# Side-chain mutations at the interface of a nanobody and a DsrE family protein

The site on this DsrE family protein, from an Archaeoglobi archaeon, posed a mixed chemical problem. A binder had to satisfy the backbone hydrogen-bonding groups of a strand, cover nonpolar side chains on that strand and a nearby helix, and accommodate the charged residues around them. Nothing was measured in the laboratory; every structure and outcome was a computational prediction.

Target sequence: MKMNNSILLCLTVGPYGHEDAFAAIALGNAILARDMEISIVLRDDGVYVAHRDQDPSKIGVPNNLDVLRDFMELGGKVYVSESDMRERGLKKEDLVDGVELISSYLELIESHDVILTF

Starting nanobody (VHH): QVQLVESGGGVVQTGDSLMLSCTVSGHVSDSSIMGWFRQTPRKQREFVAAIIESMGLTIYGNSVKGRFTVSRDNAKNMVYLRMNSLKPEDTAVYFCAVDRGGDILSFLNGEPDYWGQGTQVTVSS

Residues were numbered sequentially along each chain, not by an antibody scheme. In the starting model, binder residues T58, Y60 and N62 paired backbone to backbone with target T117, I115 and D113. M55, L57 and I59 of CDR2 covered the target from L116 to F118. In CDR3, I104 touched target L27, L105 lay against target I31, R34 and M36, and L108 and N109 met target V114 and M3, respectively. Each candidate was made from, and compared with, the best design so far, termed the parent sequence.

## T58->S/I59->P/N109->F

Should T58->S/I59->P/N109->F be adopted, the prediction ran, the target would be held more weakly. The binder took a different pose, and position 58 lost its backbone hydrogen bond with target T117. P59 touched target L116 and F118, while F109 left target M3 for N5, I7, M36 and V114. Proline may have distorted the paired strand, but its effect was not isolated. The parent sequence was retained.

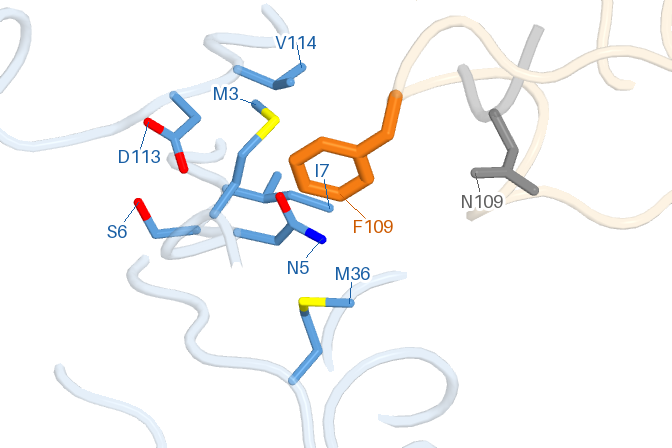
N109->F beside target M3, N5, I7, M36 and V114, with the old side chain in gray, the new one in orange and target residues in blue. Only one of the repeated predictions is pictured each time, with dashes for its possible hydrogen bonds; the discussion ignores those that don't recur across predictions.

## I59->F

For I59->F, the predicted call was far worse. Isoleucine had rested against target L116, whereas the phenylalanine variant could not be placed on the target with confidence and was dropped. Position 59 lay between two strand-pairing residues, where an aromatic ring was plausibly too bulky.

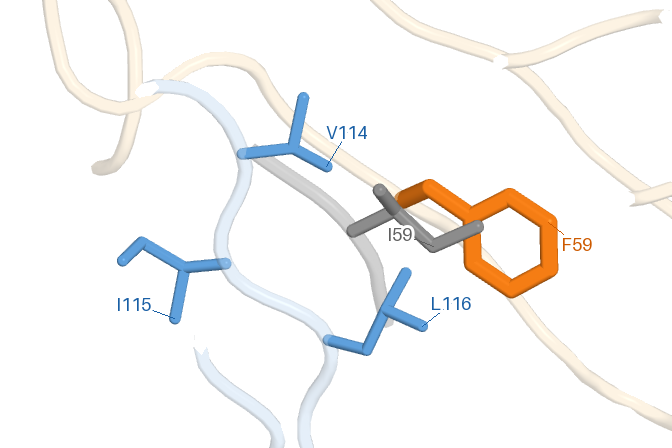
I59->F beside target V114, I115 and L116.

## S32->N/G56->K/L57->A

With S32->N/G56->K/L57->A in place, the binder was predicted to outperform the parent sequence. G56 had only grazed the target, but K56 formed a salt bridge with target D20. A57 kept contact with target F118 while giving up L116 and T117, and position 32 in CDR1 made no consistent contact before or after. Elsewhere, binder D103 gained a salt bridge with target R34. The charge pairs offered a likely explanation, although no single mutation could be credited. All three were carried forward.

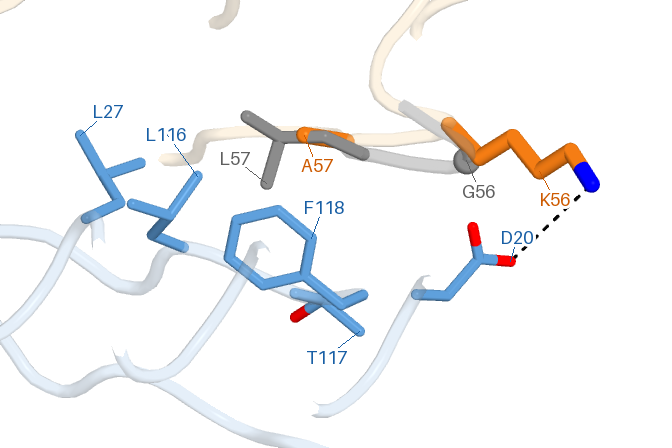
L57->A and G56->K beside target D20, L116, T117 and F118.

## L108->I

For L108->I, the computed binding verdict was strongly favorable. Leucine had contacted only target V114; isoleucine kept that contact, reached target N4 and I7, and made a backbone hydrogen bond to N4. The framework also engaged the target's N-terminus, with binder F37 and R45 against M1 and the R45 backbone paired with that of K2. Moving the side-chain branch closer to the backbone apparently improved the local fit and may have helped seat this terminal segment. This candidate became the parent sequence.

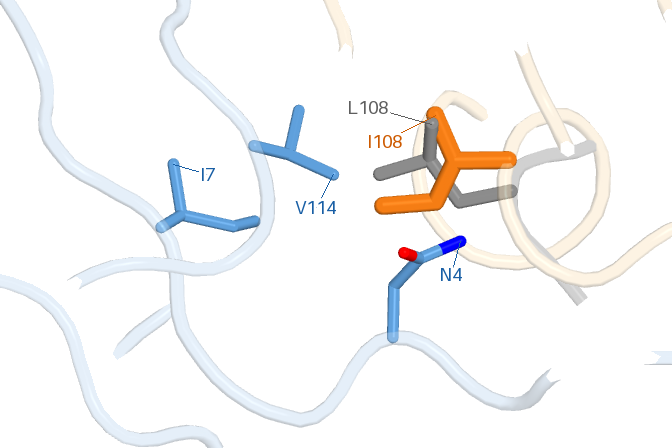
L108->I beside target N4, I7 and V114.

## M55->F/T58->V/I59->V

If M55->F/T58->V/I59->V were adopted, the target was expected to be held far more weakly. In the parent sequence these CDR2 residues met target F118, T117 and L116, respectively, but the candidate had no reliable binding orientation. The contacts therefore could not show which mutation was responsible, and none was kept.

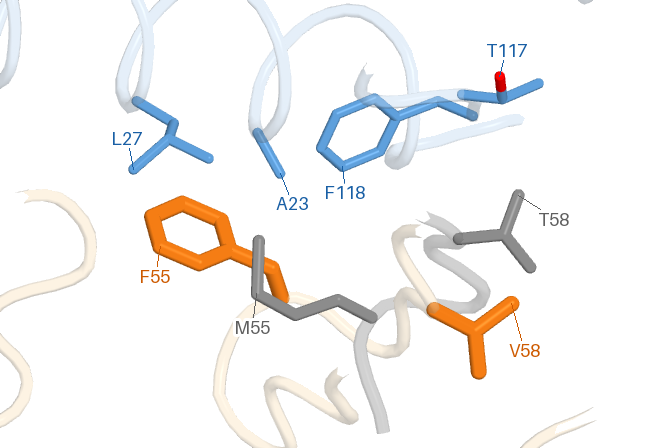
M55->F and T58->V beside target A23, L27, T117 and F118.

## T58->L/G110->F

T58->L/G110->F drew a predicted call of better. L58 preserved the backbone pairing with target T117 and added another hydrogen bond to it from the binder backbone. In CDR3, G110 had scarcely reached target M1, whereas F110 lay across M1, K2 and M3. Binder F37, Q44 and R45 lost their contacts with M1. The ring may have offered the target's N-terminus a better nonpolar surface, although the two mutations were not separated. Both entered the parent sequence.

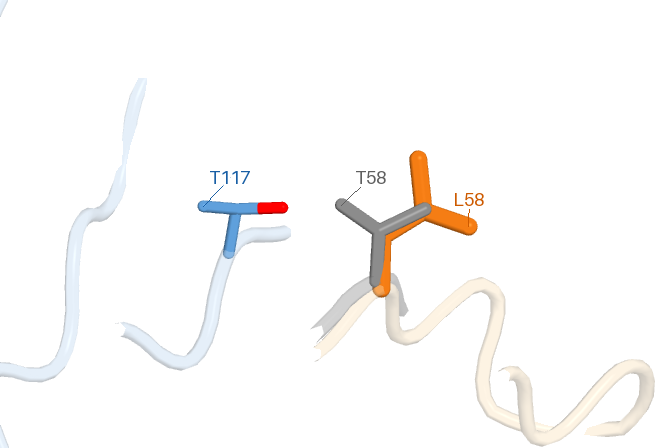
T58->L beside target T117.

## L58->E

With L58->E in place, the binder roughly matched the parent sequence in predicted binding. Glutamate made the same hydrogen bonds with target T117 as leucine. These came from the binder's main chain, which probably explained why adding a charge mattered so little. L58 was retained.

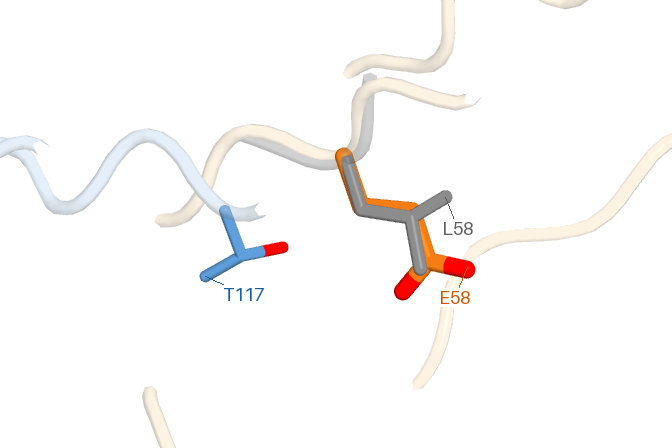
L58->E beside target T117.

## I104->W/N109->F

On I104->W/N109->F, the modelled binding verdict was strongly unfavorable. I104 had only brushed target L27 and L116, and W104 packed against both as well as I31. F109 reached target N5, I7, M36 and V114, but gave up the asparagine's contacts with M3 and N4, including a hydrogen bond to the N4 backbone. Binder Q44, R45 and E46 also lost their hold on target K2. Disturbance of the N-terminal segment may have outweighed the added nonpolar contact. The candidate was discarded.

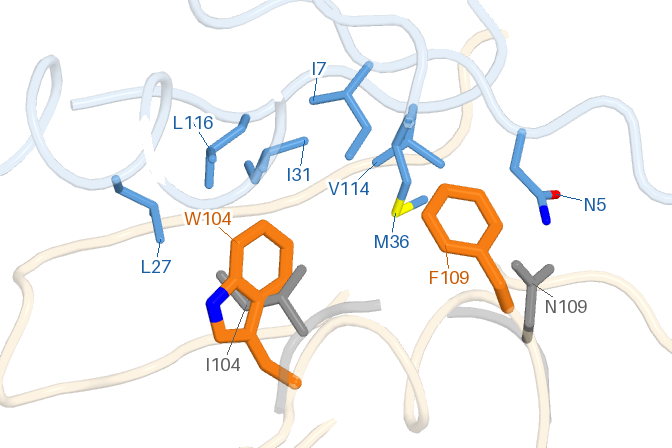
N109->F and I104->W beside target N5, I7, L27, I31, M36, V114 and L116.

## I59->R/N109->T

Adopting I59->R/N109->T was predicted to loosen the hold on the target greatly. I59 had covered target L116 and N109 had hydrogen-bonded to target N4, but no dependable pose emerged for their replacements. Arginine may have been ill suited to a nonpolar contact, and threonine too short to replace the amide. The parent sequence stood.

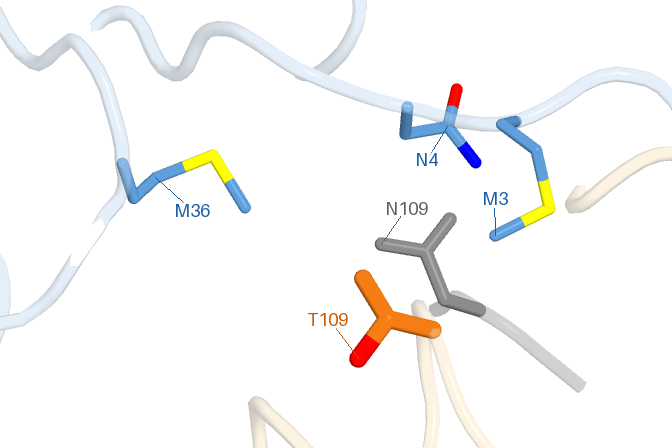
N109->T laid onto the earlier design's pose, beside target M3, N4 and M36.

## L58->Y/I108->D

The computed call for L58->Y/I108->D was far worse. The parent sequence had paired L58 with target T117 and fitted I108 among target N4, I7 and V114; the candidate's placement was uncertain. Burying a carboxylate beside I7 and V114 seemed the likelier cost, though a contribution from tyrosine could not be excluded. Neither mutation was kept.

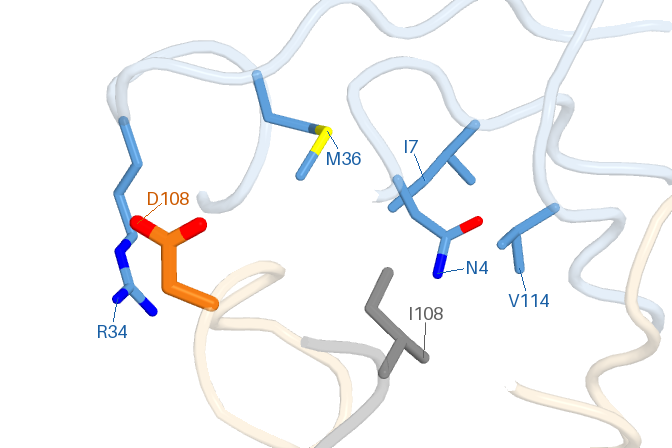
I108->D laid onto the earlier design's pose, beside target N4, I7 and V114.

## L105->N

Carrying L105->N, the binder was predicted to fall far short of the parent sequence. Leucine had packed against target I31, R34 and M36, and this mutation alone left no confidently modelled complex. Asparagine is similar in size but polar, suggesting that the patch required hydrophobic cover. L105 was retained.

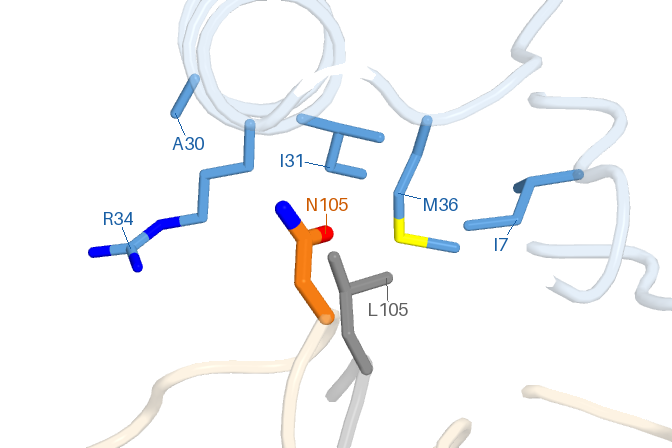
L105->N beside target I31, R34 and M36.

## K56->S/A57->L

For K56->S/A57->L, the predicted binding verdict was unfavorable. Serine lost the salt bridge with target D20 and made only glancing contacts. L57 added target L116 to its contact with F118, and binder I104 settled against target L27, but the framework contacts with target K2 disappeared. The result was consistent with a useful charge pair at position 56, without isolating it. The parent sequence was unchanged.

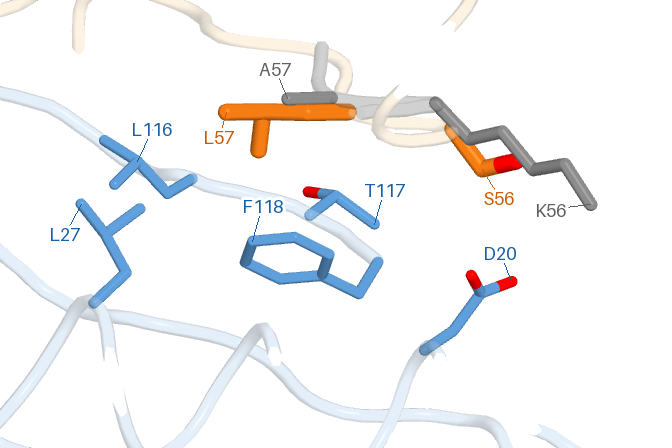
A57->L and K56->S beside target D20, L116, T117 and F118.

## A57->V/L58->P/L105->K

Were A57->V/L58->P/L105->K adopted, a far weaker hold on the target was expected. No trustworthy pose was obtained, so any explanation rested on the earlier contacts. Proline lacks the amide hydrogen that pairing with target T117 could require, lysine brought a charge toward target I31 and M36, and valine added bulk near target F118. Any of these might have contributed, and the candidate was set aside.

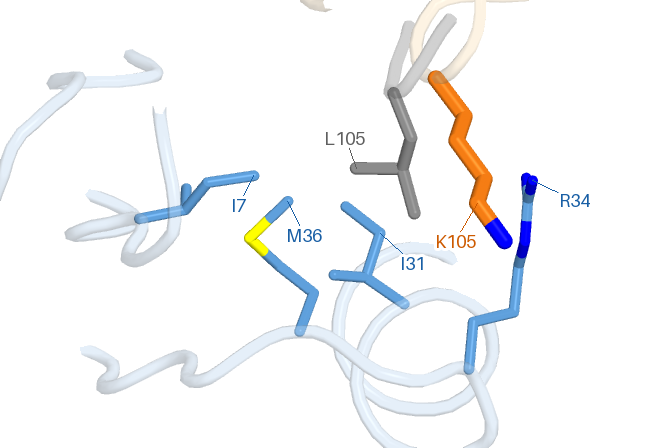
L105->K laid onto the earlier design's pose, beside target I7, I31, R34 and M36.

## L105->T/I108->V

L105->T/I108->V received a predicted call of far worse. T105 still touched target I31 and M36, and hydrogen-bonded to R34 instead of packing against it. V108 kept target V114 but lost N4 and I7, and its backbone hydrogen bond moved to N5. Binder N109 also bonded to N5 and I104 met target L27, while the framework released target K2. The smaller side chains probably filled the site less well, despite the new hydrogen bonds. Neither was carried forward.

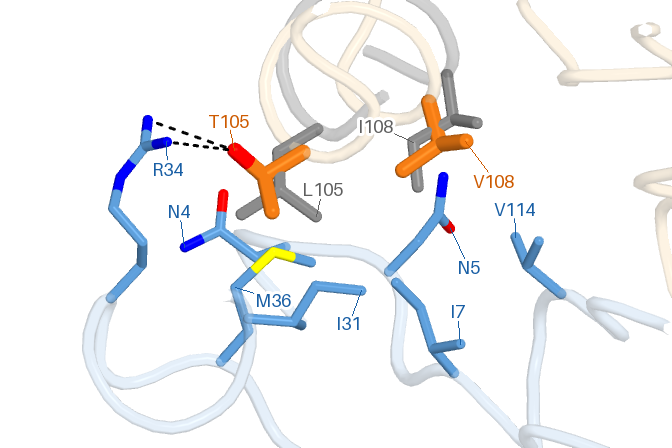
I108->V and L105->T beside target N4, N5, I7, I31, R34, M36 and V114.

## I108->L/N109->D

With I108->L/N109->D in place, the binder underperformed the parent sequence in the prediction. Leucine again contacted only target V114. D109 lost the hydrogen bond to target N4 and merely skimmed M1 to M3. Binder F110 also lost target K2 and M3, and L58 lost its additional hydrogen bond to target T117. Reversing the earlier gain at position 108 probably contributed, as might aspartate's lack of a side-chain hydrogen-bond donor. The parent sequence was kept.

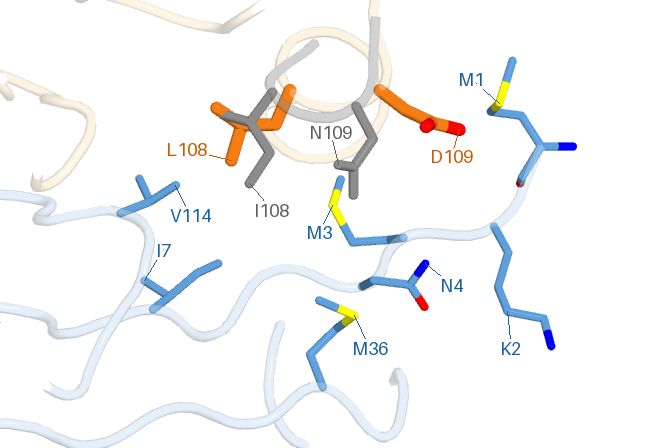
I108->L and N109->D beside target M1 to N4, I7 and V114.

## I108->V/N109->R/F110->H

On I108->V/N109->R/F110->H, the computed binding verdict was strongly unfavorable. The original residues had together covered target M1 to N4, I7 and V114, and their replacements gave no reliable arrangement of the complex. A shorter branch, a long cation and a more polar ring could each have upset this region. The mutations were not adopted.

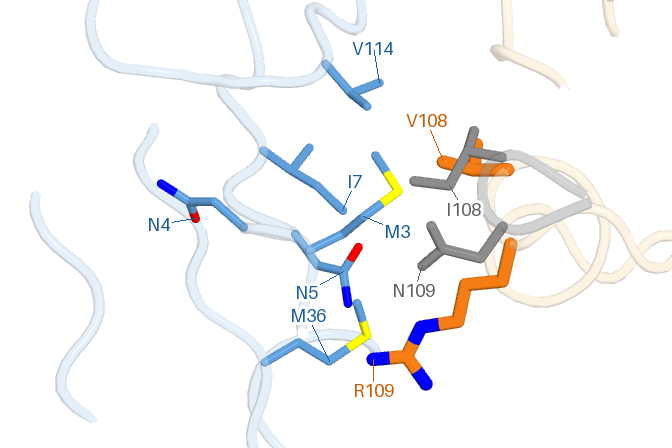
N109->R and I108->V beside target M3, N4, I7 and V114.

## The resulting design and the preferences of the site

The best design carried S32->N/G56->K/L57->A/T58->L/L108->I/G110->F. It was predicted to bind far better than the starting nanobody, and its interface was modelled with confidence.

Final sequence: QVQLVESGGGVVQTGDSLMLSCTVSGHVSDSNIMGWFRQTPRKQREFVAAIIESMKALIYGNSVKGRFTVSRDNAKNMVYLRMNSLKPEDTAVYFCAVDRGGDILSFINFEPDYWGQGTQVTVSS

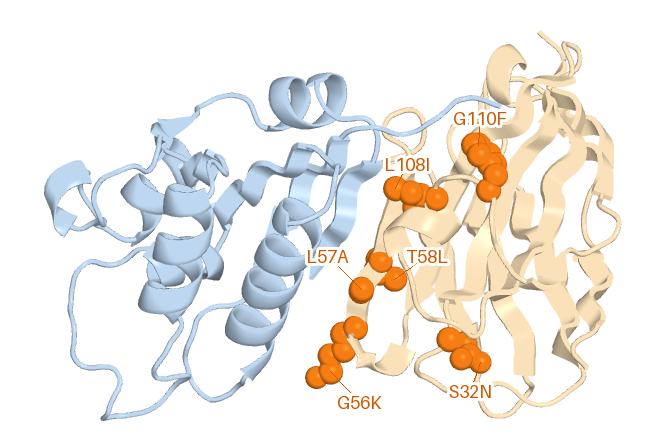
The whole final complex, with the target in pale blue, the binder in pale orange and side chains that differ from the start as orange spheres.

The predictions favored a binder that paired its backbone at positions 58, 60 and 62 with target T117, I115 and D113, and supported this pairing with closely fitted aliphatic side chains. These were isoleucine at 59 against target L116, leucine at 105 against target I31, R34 and M36, and isoleucine at 108 against target N4, I7 and V114. Single mutations supported each of those three choices, while position 58 accepted leucine or glutamate about equally.

Evidence from combined mutations also favored lysine at 56 opposite target D20, with alanine beside it, and asparagine at 109 and phenylalanine at 110 along the target's N-terminus. Binder D103 paired with target R34 and framework residues 44 to 46 held target K2, although these positions were never varied.

The predictions argued most directly against phenylalanine at 59, a polar replacement at 105 and leucine at 108. Less directly, they disfavored proline in the pairing strand, a smaller or charged residue at 108, and replacement of N109, even where larger aromatic residues added contacts.